# Side chains at the interface of a minibinder and a STAS domain-containing protein

Our target was a STAS domain-containing protein: MALIVDKHEKYVVVKLNEETFTNDNAPLLKSEFILLNSQGYRNIIMDLSMVTNCEDSQDLSCLLVGDRLCRKANGHFLITGVNESLEKIIEIAGLDESLNFVAKLREAEDLIFMEEVEKDLLGGGSTDEDEDDEDDLDEEVRG

We started from this 77-residue minibinder: SKRRYRPPGEPRGPLNPPLNPADDATFDAMTKAFLKIVQRLREIVEANGGDEEVAAAAQRVKEALQRALDDFLNAVQ

Backbone model:
């Protein structure tokens, strides 16, 4: 099984369970990103920690689809686990400035958690809720 | 680490540049078309009781669509 998909409440982790990024992986990943996004996942973590080589660096451009989908949904596409050899390939392909990388899965999870908390406060928050922070309405409810 | 990321607590901003609106409409149209066809393939497989031959044929169609979508998106960039 080439992809391991681990779904969480606010994000999904997609892990490529292969050591070599092949030509067949690119369309498979694009499809998975599109499908997951359509299921409501606006935050995707791409785990490349098993990948040490890439047959054609142009196939890595499939990651730009995941990034685009997440940005359109006001979420994040984060790549984690990239080793030194794959990092150089990504830099040569010019993708290092177009994509967002974190070293470890936990760091990616923490970033998404912070961003989602902030969105909940901004999107669901109301300035009149600040006035209700005391919440003792019975004593002088009508002032 | 030397990788690009936003540490927790950093000021907020876009991690990537804003999308081009014209390219966004094309991208959206193509991904919606892809999703519609894939959903129909899934429905066909379910209607046939998950038959292995039907599922394998549907998977081959999905893979061809994936590659066609990839080719199209690369061409319009």
């Amino acid at each position: 099984m080439a992809l391991i998909v681990d779904k969480h409440e606010k994000y999904v982790v997609v892990k490529l369970n292969e050591e070599t990024f092949t030509n067949d992986n690119a369309p498979l990943l694009k499809s998975e990103f599109i499908l997951l996004n359509s299921q409501g996942y606006r935050n995707i973590i791409m785990d490349l920690s098993m990948v040490t080589n890439c047959e054609d660096s142009q196939d890595l451009s499939c990651l730009l689809v995941g990034d685009r989908l997440c940005r359109k949904a006001n979420g994040h596409f984060l790549i984690t686990g990239v080793n030194e050899s794959l990092e150089k390939i990504i830099e040569i392909a010019g993708l290092d400035e177009s994509l967002n990388f974190v070293a470890k899965l936990r760091e990616a999870e923490d970033l998404i958690f912070m961003e989602e908390v902030e969105k909940d406060l901004l999107g669901g928050g109301s300035t009149d809720e600040d006035e209700d922070d005391e919440d003792d309405l019975d004593e002088e409810v009508r002032g | 680490s030397k990788r690009r990321y936003r540490p927790p607590g950093e000021p907020r901003g876009p991690l990537n540049p804003p999308l081009n609106p014209a390219d966004d409409a094309t991208f959206d149209a193509m991904t919606k078309a892809f999703l519609k066809i894939v959903q129909r393939l899934r429905e066909i497989v379910e209607a046939n009781g998950g038959d292995e031959e039907v599922a394998a044929a549907a998977q081959r169609v999905k893979e061809a669509l994936q590659r066609a979508l990839d080719d199209f998106l690369n061409a319009v960039q």

The site was largely helical. Two binder helices lay against the target around Pro27 to Ser38 and Val65 to Lys72, while the binder's long N-terminal loop reached toward target Asp96 and Val102. Every complex here was modelled, and every outcome was predicted from those models rather than measured.

## Design 1

We began with two binder substitutions, Gly9 to Trp and Phe27 to Trp, which together ranked worse than the start. Gly9, in the loop, had no steady contact, whereas Phe27, in the first helix, rested against target Val65, Arg68 and Leu69. The variant could not be placed reliably. Tryptophan may have crowded that patch, but neither substitution was tested alone.

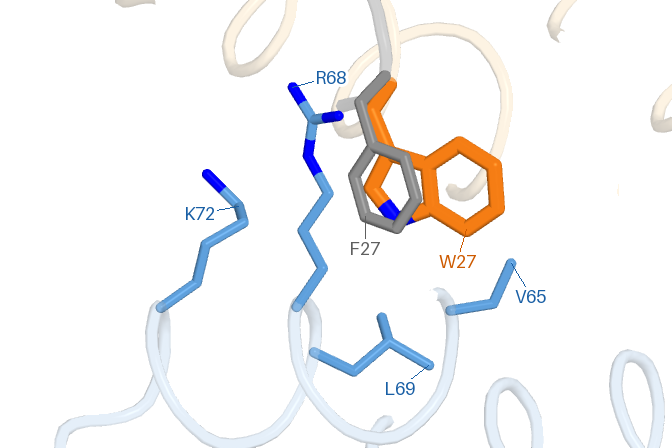
Binder Phe27 to Trp on the earlier pose, with the old side chain gray, the new one orange, and target Val65, Arg68, Leu69 and Lys72 blue. Only one of the repeated predictions is pictured each time, with dashes for its possible hydrogen bonds; the description keeps to bonds found in a majority of the models.

## Design 2

Asp70 to Gly, in the binder's second helix, gave a poorer predicted binder than the start. The aspartate had formed a salt bridge with target Lys30, and without it the pose was uncertain. Glycine removed the charge and may also have loosened the helix.

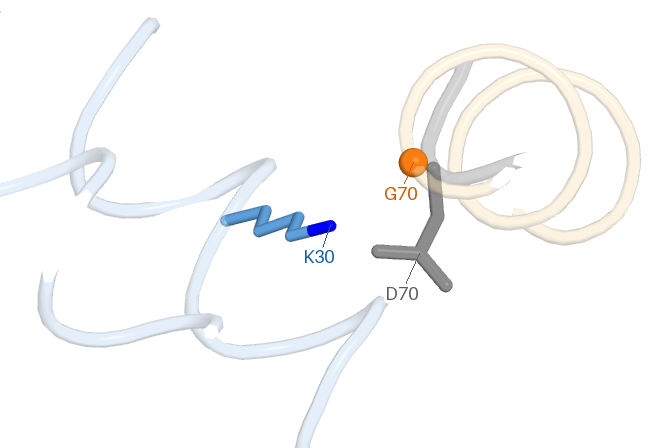
Binder Asp70 to Gly on the earlier pose, beside target Lys30.

## Design 3

In the binder's loop, Asn20 to Tyr was expected to hurt. Asn20 had made no lasting contact, and the variant had no dependable pose, so the contacts left this result unexplained.

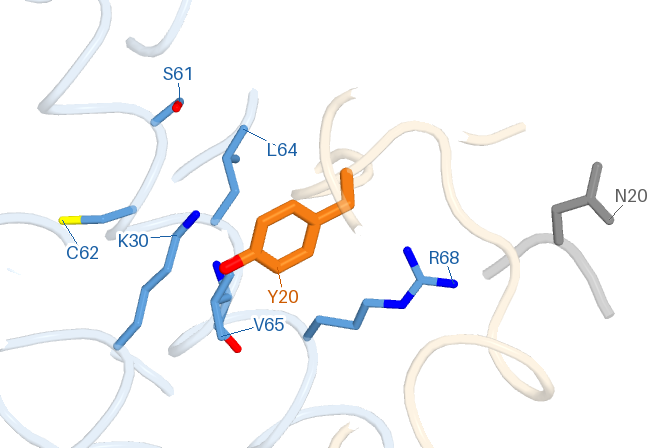
Binder Asn20 to Tyr on the earlier pose, near target Leu64, Val65 and Arg68.

## Design 4

Nearby in the loop, Asn16 to Asp ranked worse than the start. The asparagine had hydrogen-bonded to target Asp67 and leaned on target Arg71. No convincing pose emerged, but replacing a hydrogen-bond donor with a negative charge beside Asp67 plausibly caused repulsion.

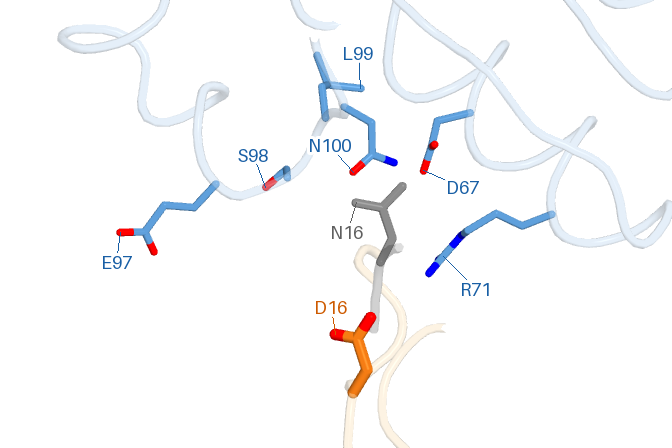
Binder Asn16 to Asp on the earlier pose, near target Asp67 and Arg71.

## Design 5

Gln66 to Ser, in the second helix, was predicted to bind better and became the current lead. Glutamine had touched target Pro27 and Ser31, hydrogen-bonding to the latter. Serine kept Pro27 and hydrogen-bonded to target Lys30 through both side chain and backbone.

The pose shifted, perhaps because the shorter side chain let the helix settle differently. Binder Phe34 gained contact with target Pro27 and Lys30, while binder Tyr5, Leu35 and Val38 lost some packing.

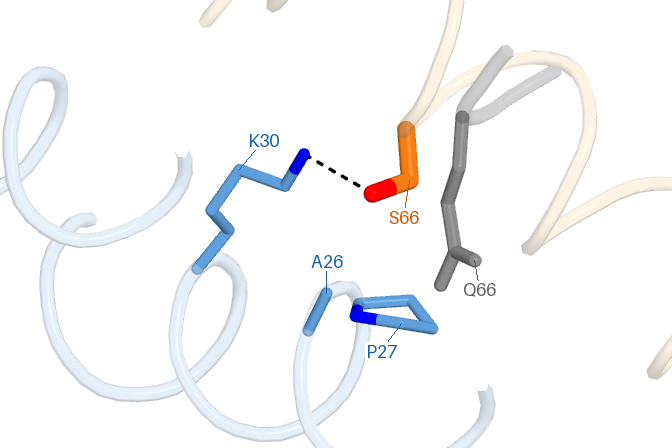
Binder Gln66 to Ser on the new pose, with target Ala26, Pro27 and Lys30.

## Design 6

Leu19 to Phe, in the binder's loop, ranked about level with the current lead and was not kept. Leucine had rested on target Arg68, and the ring reached target Arg71 and Lys72 as well. Touching more of the target did not by itself improve the prediction.

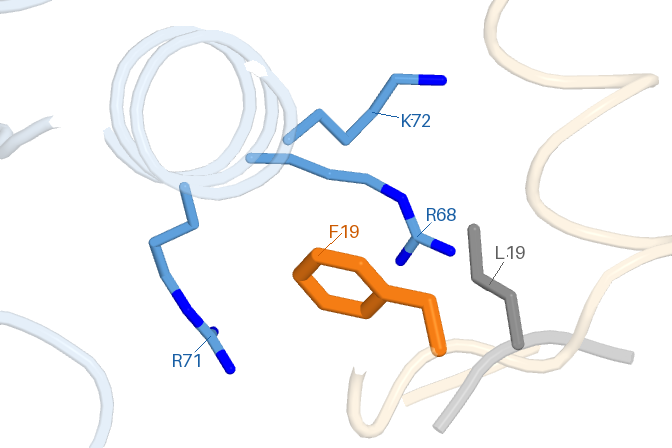
Binder Leu19 to Phe on the new pose, with target Arg68, Arg71 and Lys72.

## Design 7

Binder Ser66 to Leu ranked far worse than the current lead. Serine had sat against target Pro27 and bonded to target Lys30, and its replacement left no reliable pose. Leucine had no hydroxyl to offer and was probably too bulky there.

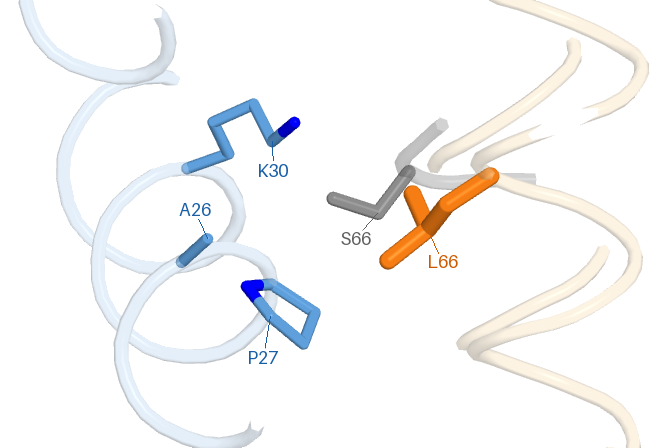
Binder Ser66 to Leu on the earlier pose, near target Ala26, Pro27 and Lys30.

## Design 8

Next came Leu69 to Val with Leu73 to Arg, both in the binder's second helix, and the result was a far poorer predicted binder. Both leucines had packed against target Val65, with Leu73 also meeting target Leu64 and Arg68. The new placement was uncertain. Valine may have fallen short, or arginine may have put an unwelcome charge beside Arg68; we could not separate the two.

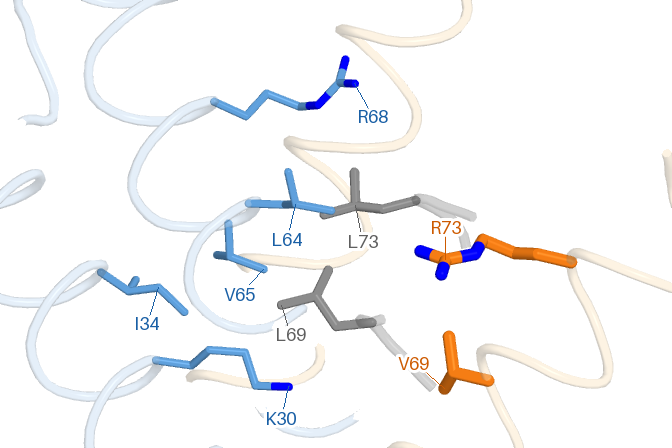
Binder Leu69 to Val and Leu73 to Arg on the earlier pose, near target Leu64, Val65 and Arg68.

## Design 9

Asp28 to Trp, in the first helix, was expected to hurt badly. In the current lead, this aspartate formed a salt bridge with target Lys72. The variant found no trustworthy pose, possibly because a large neutral ring could not replace that charge pairing.

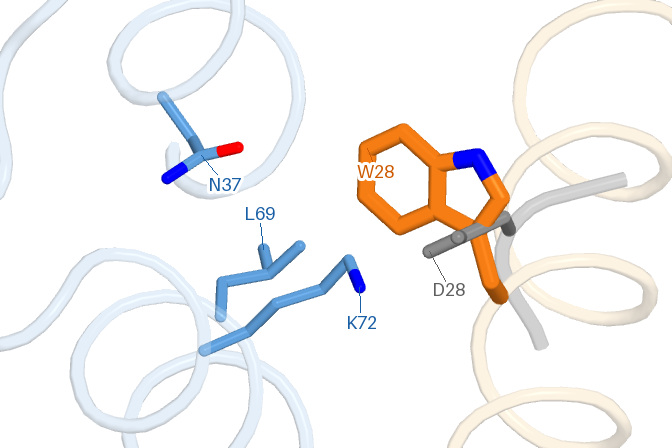
Binder Asp28 to Trp, with target Asn37, Leu69 and Lys72.

## Design 10

With Ser66 to Tyr, the binder ranked far worse. Serine's fit against target Pro27 and Lys30 gave way to an unresolved pose. Tyrosine also carried a hydroxyl, but on a long, rigid ring. Since glutamine, leucine and tyrosine all trailed serine, small size seemed the likeliest requirement.

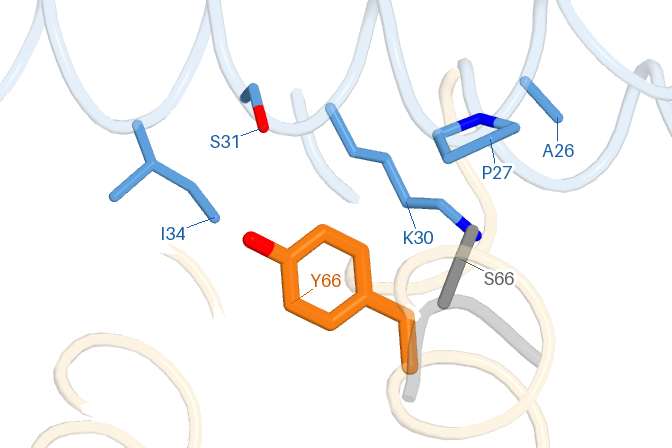
Binder Ser66 to Tyr on the earlier pose, near target Pro27, Lys30, Ser31 and Ile34.

## Design 11

Gly13 to Leu, in the loop, left predicted binding about unchanged, and the current lead stayed. Glycine had had no steady partner, while leucine met target His76, Leu78, Leu111 and Glu115 in a shifted pose. The cost of rearranging the loop may have offset the new packing.

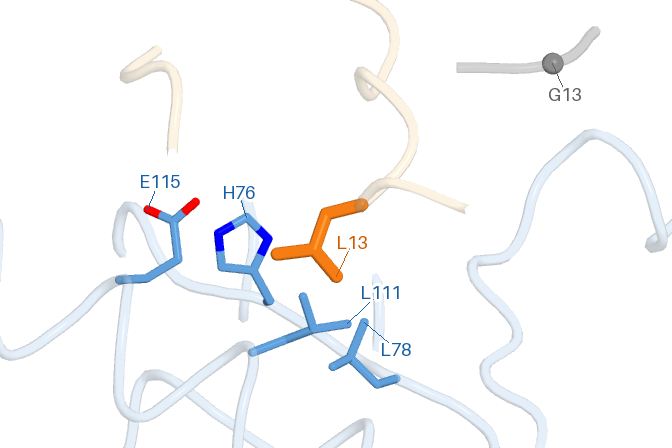
Binder Gly13 to Leu on the new pose, with target His76, Leu78, Leu111 and Glu115.

## Design 12

Near the binder's N-terminus, Arg3 to Leu ranked far better, and joined Ser66 in the current lead. Arginine had lain against target Glu87 and Phe101, forming a salt bridge with the glutamate. Leucine gave up the bridge, kept both neighbours, and added target Val82, Ile90 and Asp96.

This largely hydrophobic patch apparently suited a branched nonpolar side chain better than a charged one. Binder Tyr5 and Arg6 also gained hydrogen bonds to the backbones of target Phe101 and Asp96, respectively, suggesting a better-seated loop, although the first helix lost some packing.

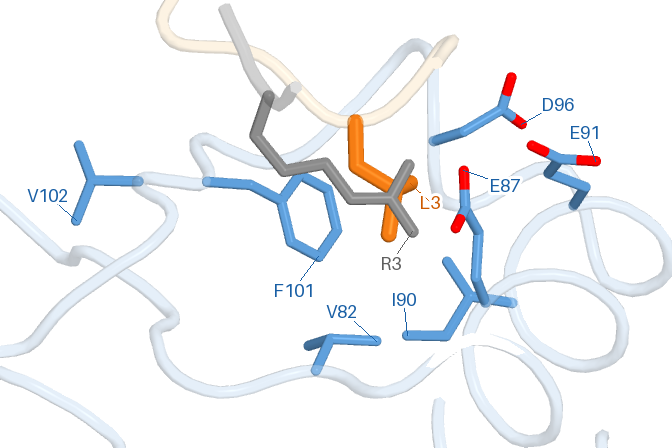
Binder Arg3 to Leu, with target Val82, Glu87, Ile90, Asp96 and Phe101.

## Design 13

Asn16 to Gln in the loop, paired with Glu63 to Lys in the second helix, ranked about the same as the current lead, and neither was kept. Glutamine preserved asparagine's hydrogen bonds to target Asp67 and Arg71, but bonded to the target backbone at Leu64 instead of Ser98. Lysine turned a like-charge encounter with target Asp24 into a salt bridge. Contacts lost by binder Leu15, Pro17 and Leu19 may have cancelled any benefit.

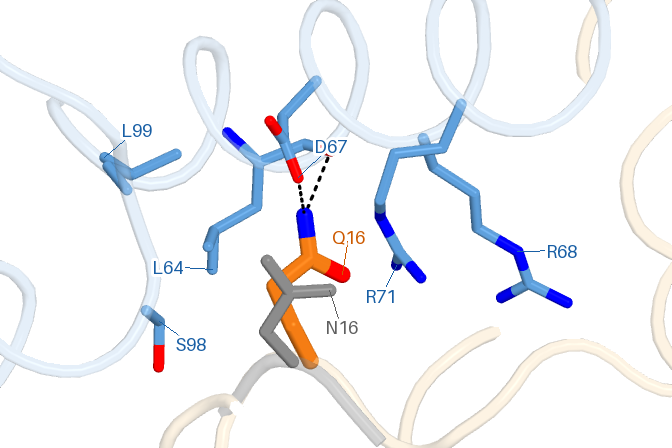
Binder Asn16 to Gln, with target Leu64, Asp67, Arg71 and Ser98.

## Design 14

The loop substitutions Pro14 to Thr and Pro17 to Trp together made a far poorer predicted binder. Pro14 had only grazed target Glu97 and Ser98, while the backbone of Pro17 had hydrogen-bonded to target Arg71. The variant could not be positioned with confidence. The prolines may have held the loop in shape, though their separate roles remained unknown.

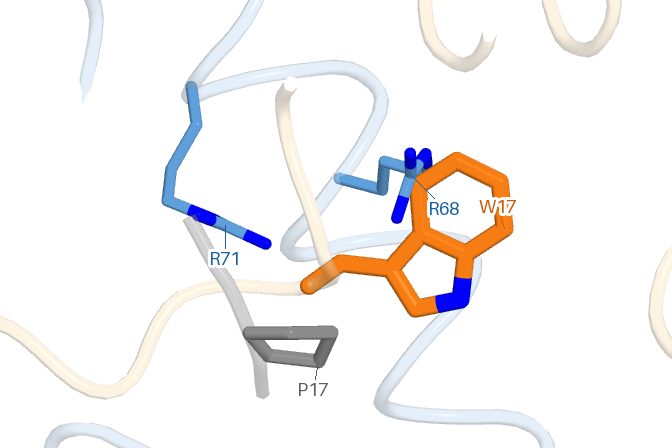
Binder Pro17 to Trp on the earlier pose, near target Arg68 and Arg71.

## Design 15

Lys62 to Ile, in the second helix, made little difference to the ranking, so the current lead stood. Lysine had packed against target Pro27, which isoleucine merely brushed, and binder Leu35 regained target Ile34. The lysine's contact seemed dispensable.

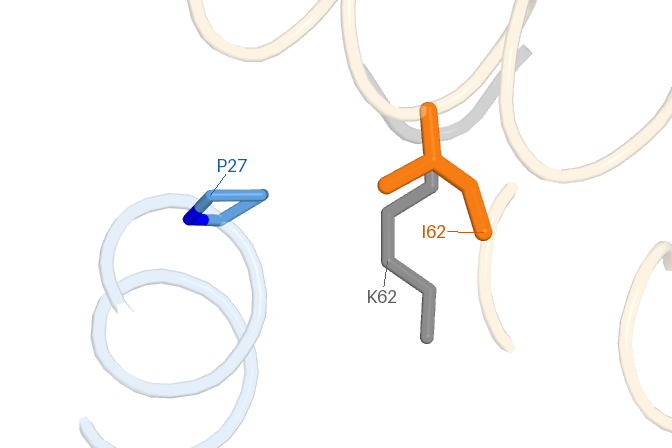
Binder Lys62 to Ile, beside target Pro27.

## Design 16

Back in the loop, Asn16 to Tyr was predicted to bind far worse. Tyrosine still hydrogen-bonded to target Asp67 and touched target Arg71 and Ser98, but lost asparagine's hydrogen bonds to Arg71 and the Ser98 backbone. Alongside the aspartate and glutamine results, this suggested a need for a neutral amide, able both to donate and to accept hydrogen bonds.

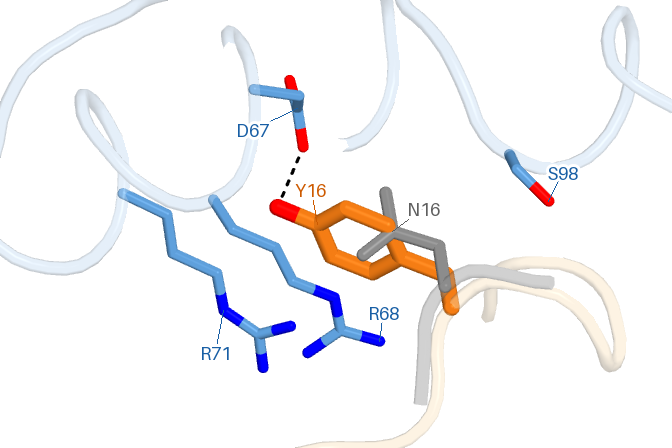
Binder Asn16 to Tyr, with target Asp67, Arg68, Arg71 and Ser98.

## Design 17

Arg4 to Thr with Arg12 to Asn, both in the loop, ranked far worse. Arg4 had shared a backbone hydrogen bond with target Phe101, which threonine scarcely reached. Arg12 had skimmed target Asp67, Glu97, Ser98 and Asn100, whereas asparagine held no steady contact. Binder Gly13 also lost its backbone bond to target Glu97. Either substitution could have unsettled the loop.

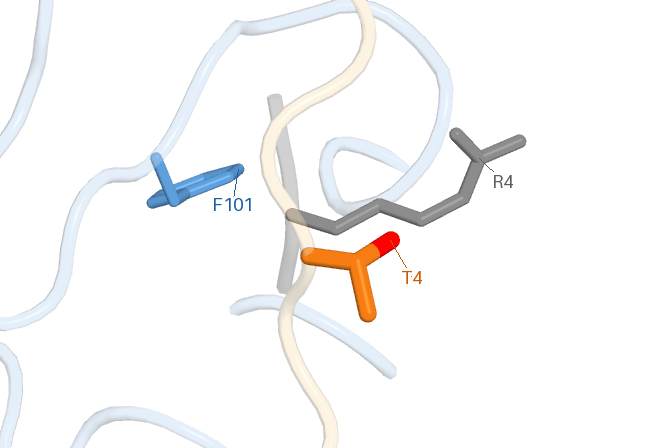
Binder Arg4 to Thr, beside target Phe101.

## Design 18

On its own, binder Arg4 to Met was expected to hurt greatly. Yet the backbone bond to target Phe101 survived, so the contacts did not explain the drop. One possibility, consistent with the threonine variant, was that positive charge helped near this acidic part of the target.

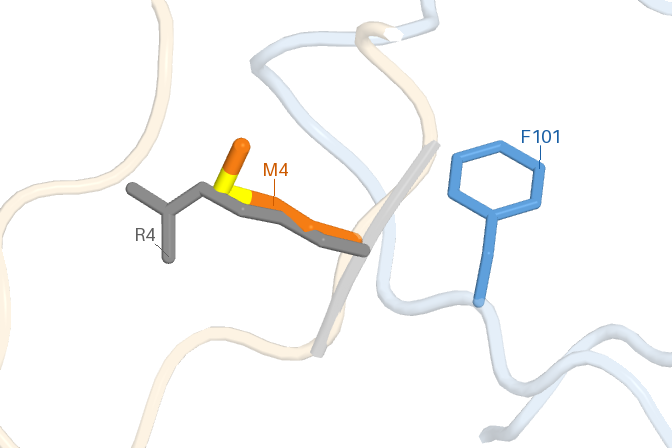
Binder Arg4 to Met, beside target Phe101.

## Design 19

Leu35 to Ala in the binder's first helix, combined with Lys62 to Ile in the second, ranked better, and both were kept. Binder Leu35 had rested on the target's own Leu35, while alanine met target Ile34 instead. Isoleucine traded lysine's packing on target Pro27 for light touches there and at target Ser31. Binder Asp24 also gained a salt bridge with target Lys72.

Because Lys62 to Ile alone had been neutral, the gain pointed to alanine, by itself or with isoleucine. A small, helix-friendly residue may have let the helix sit more comfortably.

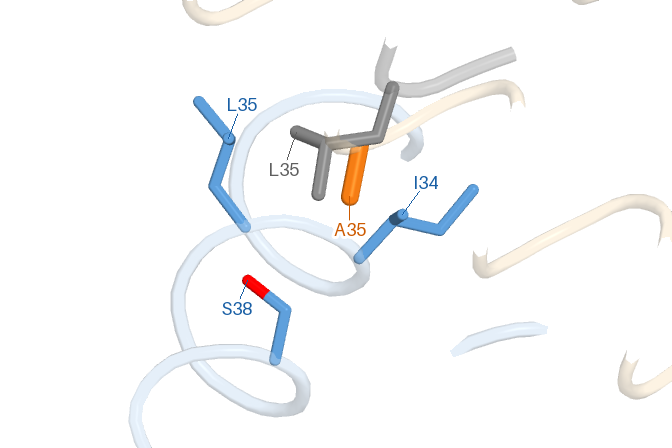
Binder Leu35 to Ala, with target Ile34, Leu35 and Ser38.

## What the predictions favored

Design 19 was the best overall and ranked far better than the start. It carried Arg3 to Leu, Leu35 to Ala, Lys62 to Ile and Gln66 to Ser, and its interface was modelled with confidence.

Its sequence was: SKLRYRPPGEPRGPLNPPLNPADDATFDAMTKAFAKIVQRLREIVEANGGDEEVAAAAQRVIEALSRALDDFLNAVQ

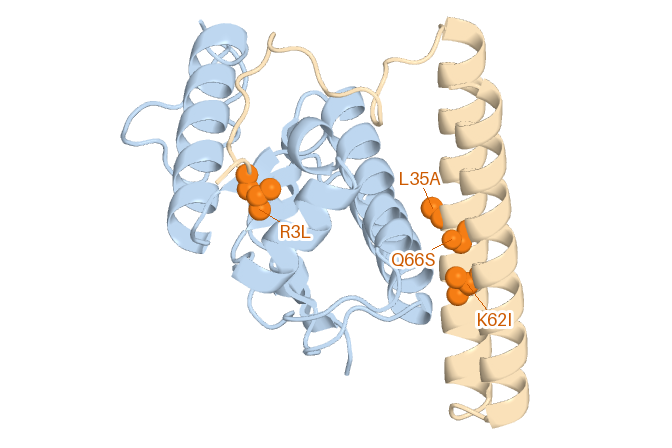
The whole final complex, with the target pale blue, the binder pale orange, and side chains that differ from the start as orange spheres.

So what did this target want? In the binder's loop, the predictions favored a nonpolar leucine at position 3 against target Val82, Ile90 and Phe101, followed by arginine at 4, with the backbone of positions 4 and 5 bonded to Phe101. At 16, they favored a neutral amide between target Asp67 and Arg71.

On the binder's helices, they favored a small serine at 66 beside target Pro27 and Lys30, probably a small residue at 35, and acidic side chains at 28 and 70 facing target Lys72 and Lys30. Binder Phe27, Leu69, Leu73, Arg12 and the prolines at 14 and 17 looked worth keeping, though they were changed only in pairs.

The predictions went against bulky residues at binder positions 16, 20, 28 and 66, negative charge at 16, and removal of Arg4 or Asp70. Extra hydrophobic contact at 13 or 19 brought no clear gain, so the fit of each side chain to its own patch seemed to matter more than how much of the target it touched.